The binder covered a stretch of beta sheet on an acyl-CoA thioesterase from Micrococcaceae. An exposed strand edge ran through the site, with a helix bearing both acidic and basic side chains on one side. On the other lay a mostly nonpolar sheet face, bordered by a loop.

Target sequence: MPERFEMLIPLRWSDQDVNGHINNARIVTLMEEARVRWLNIKAAADGLDSFRCPKVVASLNVEYKKPVSYEDELKLVLDISRVGNGSFTVRHTGIQEGATVFTGTTVVVPLDPESNRPRKLTAAETAYLARYAETAPVAS

The starting design, a 74-residue minibinder: DFFRENLPRFAALAEKYGFEMSVELTDGGIYLVEFEKDGKSYGVEVSKRNAAKMNEDSFKVLEDYAEAELRELN

Predicted starting complex, target first:
Amino acid sequence: MPERFEMLIPLRWSDQDVNGHINNARIVTLMEEARVRWLNIKAAADGLDSFRCPKVVASLNVEYKKPVSYEDELKLVLDISRVGNGSFTVRHTGIQEGATVFTGTTVVVPLDPESNRPRKLTAAETAYLARYAETAPVAS
Amino acid sequence: DFFRENLPRFAALAEKYGFEMSVELTDGGIYLVEFEKDGKSYGVEVSKRNAAKMNEDSFKVLEDYAEAELRELN
């Protein structure tokens, strides 16, 4: 089974919109926080320091499947759906009470910390991300 | 900064493909650029710190991704 990064998110009453649901801008922020905890912190603890670098998100798409309630724990599950030469796609799955409430994808582009230009992934980075990627082809 | 000065390039793409564009600076210091049309959306995310350091090469990557995505969603 591929590895997955999991994180429980404490939601706050102030995260709600006027309809009593967690607003979409907050969901995007939570996705970003999870990526930081995985790539900047856990990856470094796993021996891969190079993701402590500037990164930009070239593509952000979120599909909201069910309203996200602040009264229930939100679990974020992150894995890799694609590894490219100079970018990778992170899949985010939001889960409440065993049901998927949203999915989100980001195309992440790491930058060289000295030039701030896009850079290629290293072999170590590619190998690390591959641990979190599905091993079978994914139907589009 | 370079990112803000070049936001008109994103606006031109939005107009070209018929998308509504918005830009928000979140409380966490992240620029979120969103394109929306007929229930379809696409976003670009850059922290304020990185936006201040961007150059033509890094912006062009975002611009190329955005054009490809807007064309596909159109």

All structures and outcomes here were computed, and no affinity was measured. In the starting model, the binder's third strand paired with the target's edge strand, and its third helix lay across the sheet. A script chose the substitutions, making each mutant from the best design so far, the current lead.

Y65D replaced a tyrosine on the binder's third helix that rested on target Ala58 and Val107 and hydrogen-bonded to target Ser87. The mutant was predicted to underperform the starting design and was dropped. It could not be placed reliably on the target. A short, charged aspartate was probably a poor stand-in for a ring covering nonpolar surface.

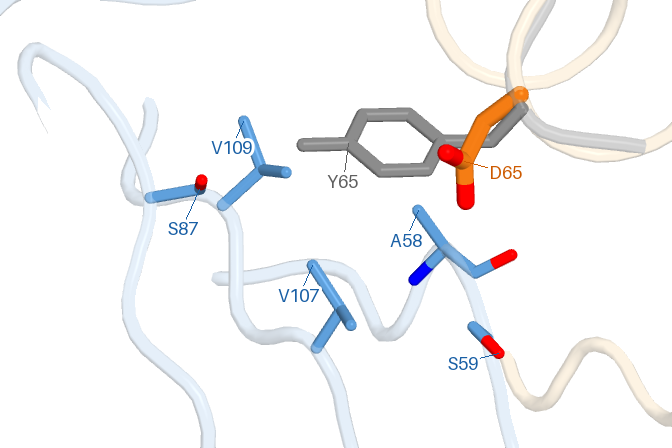
Y65D laid onto the earlier pose near target Ala58, Ser87 and Val107, with the old side chain gray, the new one orange and target residues blue. Only one of the repeated predictions is pictured each time, with dashes for its possible hydrogen bonds; some don't hold up in repeat predictions, and the text doesn't count them.

S41T changed a third-strand serine that only grazed target Asn61. It was a predicted gain for binding and became the current lead. The threonine made the same marginal contact, so the interface offered no explanation. Beta-branched residues suit strands, and this one may have steadied the binder's sheet.

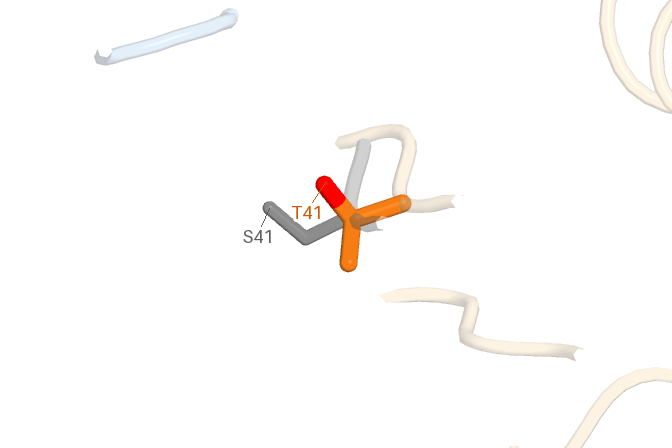
S41T, with no target residue close enough to draw.

E45F, on the same strand, replaced a glutamate that formed a salt bridge with target Arg35 and met target Val57 through both packing and a backbone hydrogen bond. The prediction was strongly unfavorable, and the glutamate stayed. No trustworthy pose emerged. Besides giving up the charge pair, the substitution may have put too much bulk beside the paired strands.

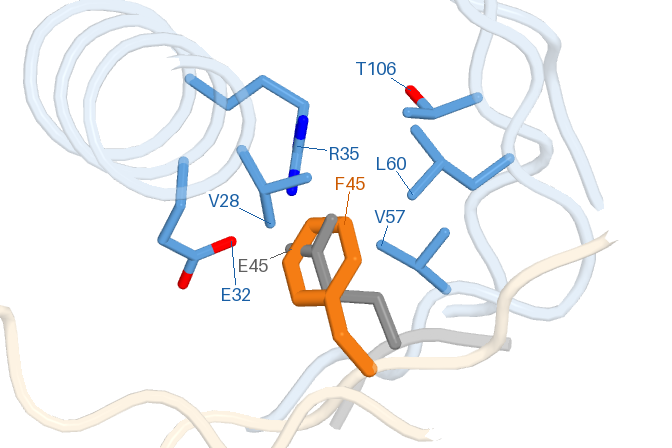
E45F among target Val28, Glu32, Arg35, Val57 and Leu60.

D57A shortened a third-helix aspartate that lay against target Arg117 and formed a salt bridge with it. Predicted recognition of the target was essentially intact, but the alanine was not adopted. It still touched target Arg117, while the salt bridge disappeared, as did a backbone hydrogen bond between binder Lys53 and target Asn116. That charge pair apparently added little, as is common where water competes for the charges.

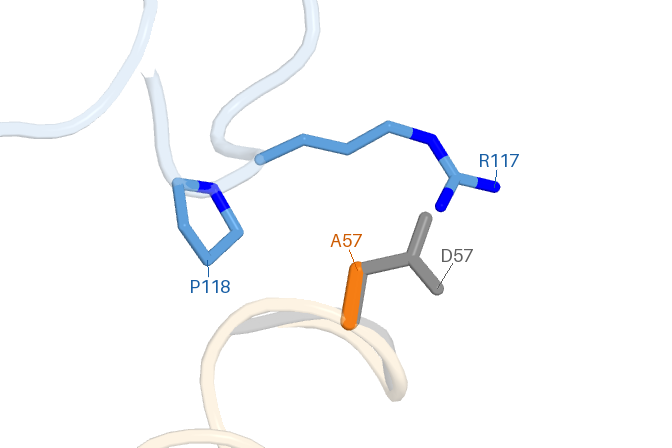
D57A beside target Arg117 and Pro118.

V44E and N55D came together. The third-strand valine had brushed target Val57 and Ala58, and the loop asparagine had hydrogen-bonded to the backbone of target Ser115 and Asn116. This mutant fell far short of the current lead in predicted binding and was discarded, with no dependable pose. Aspartate cannot donate hydrogen bonds as asparagine does, and glutamate may have disturbed the strand's packing, but the two effects could not be separated.

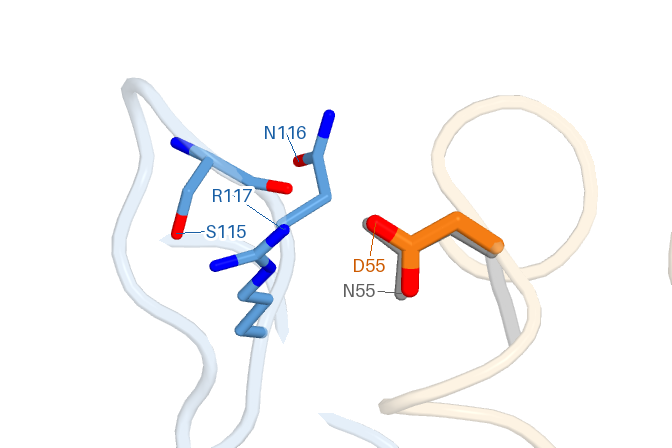
N55D laid onto the earlier pose beside target Ser115, Asn116 and Arg117.

S58T added a methyl group to a third-helix serine that touched target Leu111 and hydrogen-bonded to the backbone of target Asn116. It was a computed gain for binding and was carried forward. Threonine kept both contacts and also reached target Val56 and Pro118, probably filling a small nonpolar hollow. The gain came even though binder Ile30 and Asn50 stopped packing against target Thr29 and Pro54, respectively, and binder Lys53 lost its backbone bond to target Asn116.

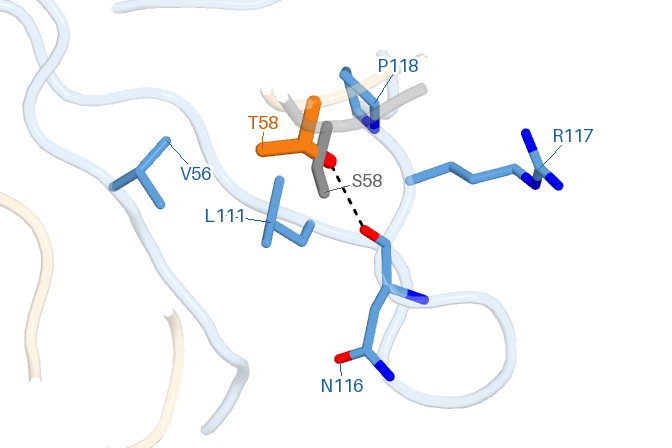
S58T among target Val56, Leu111, Asn116 and Pro118.

G43L put a side chain on the third-strand glycine whose backbone paired with target Leu60. The modelled effect was unfavorable, so glycine remained. Leucine kept the hydrogen bond and added packing against that same residue, which left the result unexplained by contacts. Fitting it in may have strained the strand.

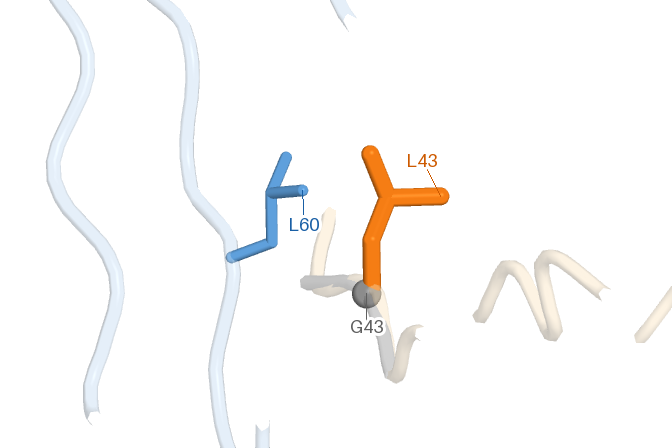
G43L next to target Leu60.

V44A trimmed the neighboring binder valine, which had only skimmed target Val57 and Ala58. Predicted recognition was about the same, and the current lead stood. Alanine lightly touched those two residues and target Leu60, suggesting that the valine's bulk did little for the interface.

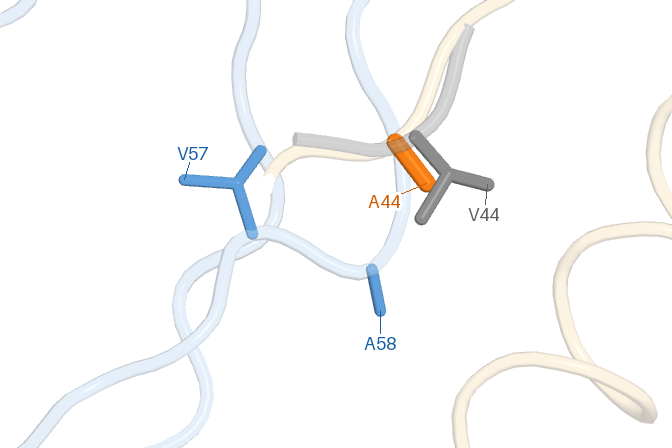
V44A near target Val57 and Ala58.

I30L exchanged a second-strand isoleucine, lying against target Glu32, for its isomer. The mutant was predicted to outperform the current lead and replaced it. Leucine leaned on the same glutamate, so no new partner explained the improvement. Its different branching may simply have fitted better.

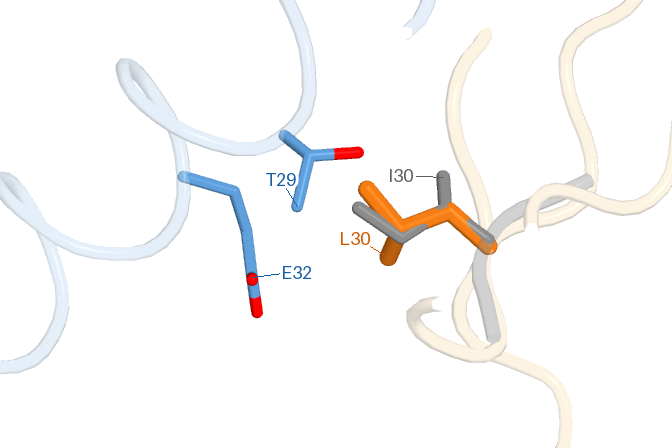
I30L beside target Thr29 and Glu32.

L13I and A68S altered the binder's first and third helices at positions without any lasting target contact. Together they were a predicted gain for binding, and both were kept. Neither new residue engaged the target steadily either. An indirect effect on the binder's fold was plausible, but neither substitution could be credited alone.

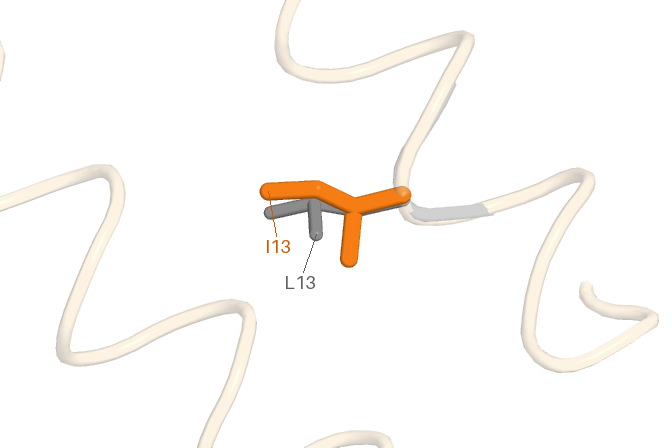
L13I, with no target residue near enough to show.

L30N and E45K changed two residues facing the target's helix. Binder Leu30 had rested on target Glu32, while binder Glu45 had sat near that same acid, bridged to target Arg35 and paired with target Val57. The combination was computed to be highly unfavorable and was rejected. The new asparagine hydrogen-bonded to target Glu32, and the lysine formed a salt bridge with it, touched target Val28 and kept the strand pairing. However, the lysine also sat near target Arg35, and binder Leu32 lost its contact with target Val28. Repulsion and lost nonpolar packing may have outweighed the new bonds.

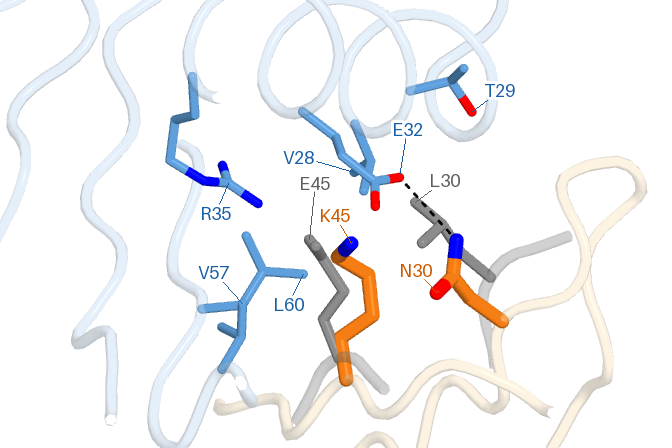
E45K and L30N with target Val28, Glu32, Arg35 and Val57.

N50M replaced a second-helix asparagine that hydrogen-bonded to the backbone of target Lys55. Predicted recognition was far poorer, and asparagine was retained. The model settled on no reliable placement. Methionine lacks the amide, so the likely cost was a polar anchor at the end of the target's edge strand.

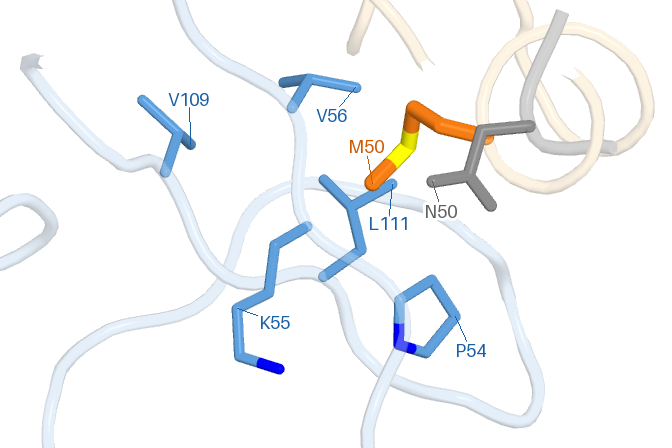
N50M laid onto the earlier pose near target Pro54, Lys55 and Val56.

T58L and E69V both fell on the third helix. The threonine had nestled among target Val56, Leu111 and Pro118 while bonding to the backbone of target Asn116, and the glutamate had scarcely reached target Ser59. The mutant was predicted to underperform the current lead by a wide margin and was set aside. Its pose was uncertain. Leucine's larger size and missing hydroxyl made it the likelier cause, though the valine could have contributed.

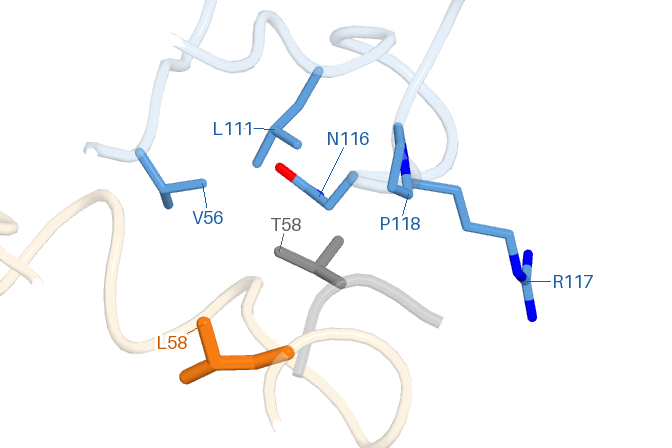
T58L laid onto the earlier pose among target Val56, Leu111, Asn116 and Pro118.

E24R reversed the charge of a first-strand residue in glancing contact with target Ala25. It was a predicted loss for binding and was not kept. Arginine made the same faint contact, leaving no clear cause at the interface.

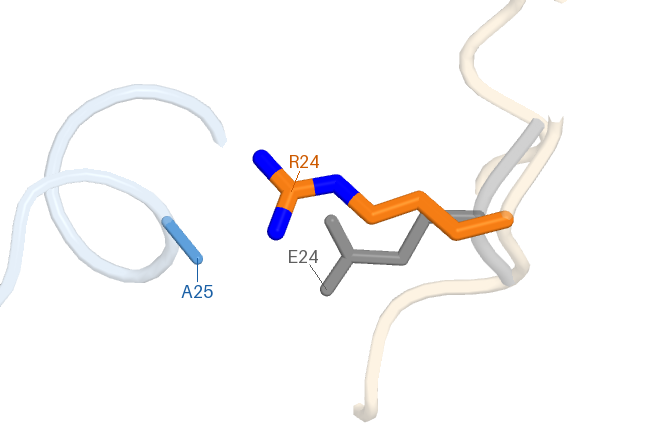
E24R near target Ala25.

T58Y put an aromatic ring in place of the binder threonine that contacted target Val56, Leu111, Asn116 and Pro118. The prediction was very unfavorable, and threonine stayed. Tyrosine still touched target Val56 and Leu111 but lost the proline contact and the hydrogen bond. Although new hydrogen bonds appeared elsewhere, binder Glu45 lost its backbone pairing with target Val57, and binder Val46 came off target Val56. The ring probably overfilled the hollow and pried the strands apart.

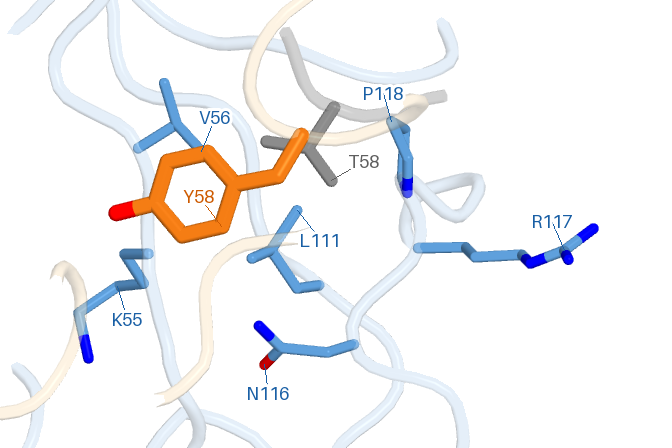
T58Y with target Val56, Leu111, Asn116 and Pro118.

N50R and L62F replaced the asparagine bonded to the backbone of target Lys55 and a third-helix leucine seated on target Val56 and Ala58. Modelled recognition was much poorer, and neither was kept. The binder took a different pose, with its arginine against target Tyr70 and bonded to that backbone, and its phenylalanine on target Pro10. One or both larger side chains presumably did not fit the original site.

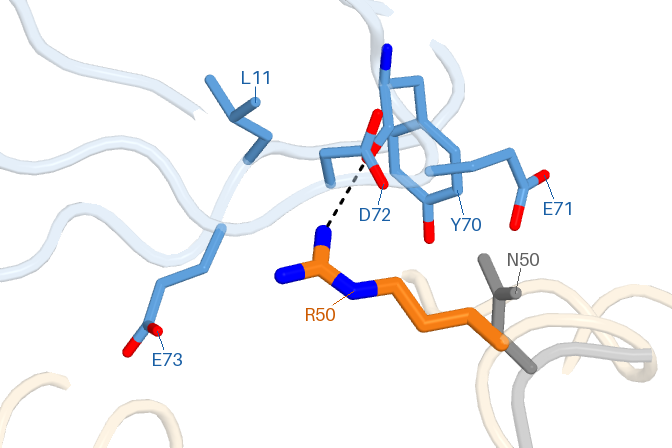
N50R near target Leu11, Tyr70 and Glu71, with the old binder laid onto the new pose.

V46R changed a third-strand valine that sat against target Val56. In predicted binding the mutant trailed the current lead badly, and it was dropped. No convincing pose was found. A long, charged side chain was probably hard to accommodate where two valines had met.

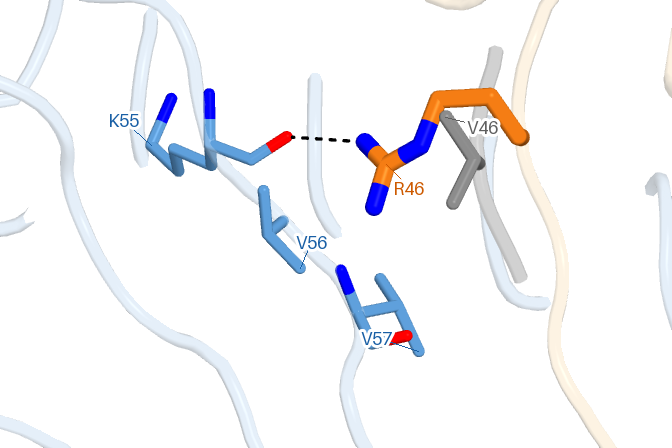
V46R beside target Lys55, Val56 and Val57.

L30E and E45V replaced the binder leucine resting on target Glu32 and the binder glutamate that bridged to target Arg35 and paired with target Val57. The pair was predicted to be roughly binding-neutral, so the current lead held. Valine kept the backbone bond and packed against target Val57 and Leu60. The new glutamate lay against the like-charged target Glu32, and binder Leu32 lost contact with target Val28. The salt bridge thus appeared dispensable here, perhaps because a compact, strand-favoring valine compensated through packing.

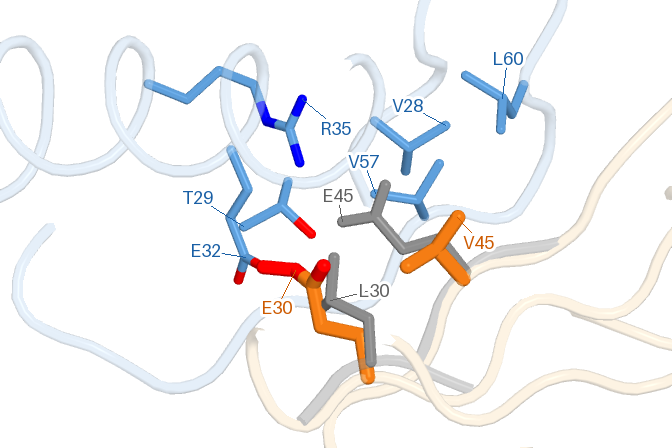
E45V and L30E among target Glu32, Arg35, Val57 and Leu60.

L62Q put a polar amide in place of the third-helix leucine covering target Val56 and Ala58. The computed effect was sharply unfavorable, and leucine remained. Glutamine still touched target Val56 and gained a hydrogen bond to the backbone of target Val57, but no longer covered target Ala58. That bond probably could not repay the cost of burying a polar group.

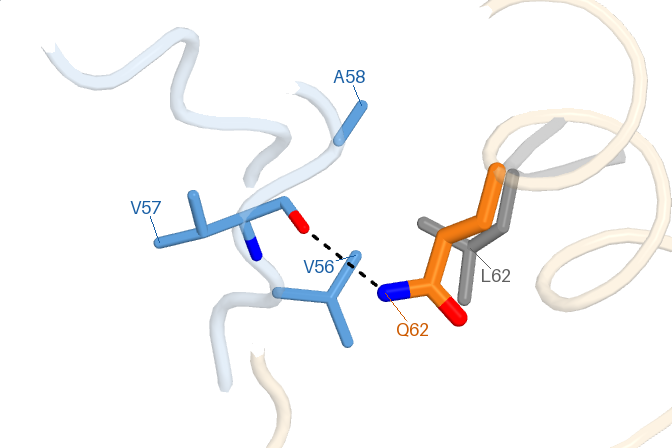
L62Q against target Val56, Val57 and Ala58.

The best design overall carried L13I, I30L, S41T, S58T and A68S. Its predicted binding was far better than the starting design's, and its interface was modelled with confidence.

Final sequence: DFFRENLPRFAAIAEKYGFEMSVELTDGGLYLVEFEKDGKTYGVEVSKRNAAKMNEDTFKVLEDYAESELRELN

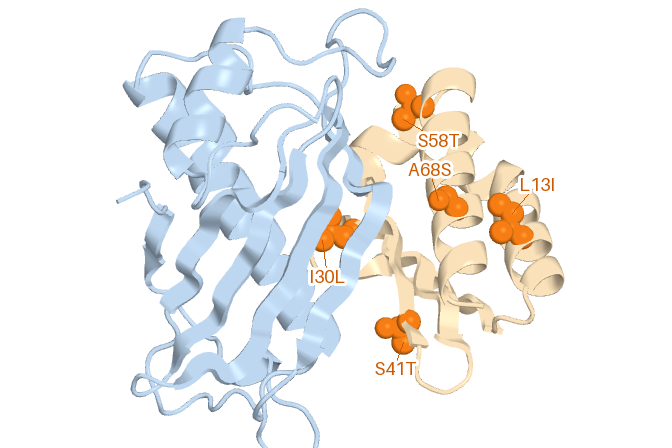
The final complex, with the target pale blue, the binder pale orange and the side chains that differ from the start as orange spheres.

The predictions favored a binder whose third strand paired with target Val57 through Leu60, with glycine at binder position 43 and a compact nonpolar valine at 46. Binder position 45 accepted glutamate or, alongside L30E, valine, but fared badly with phenylalanine or with lysine alongside L30N. Over the target's sheet face, the models preferred the binder's nonpolar Leu62 and aromatic Tyr65, plus Thr58, small enough to fit beside the target's loop while still hydrogen-bonding to it. They also favored amides that could reach the target's backbone at binder position 50 and, less certainly, 55, along with leucine at 30 and threonine at 41. Salt bridges appeared to matter less than fit. The changes to avoid, by these predictions, were charged or polar groups at binder positions 46, 62 and 65, and bulky side chains at 43, 45 and 58.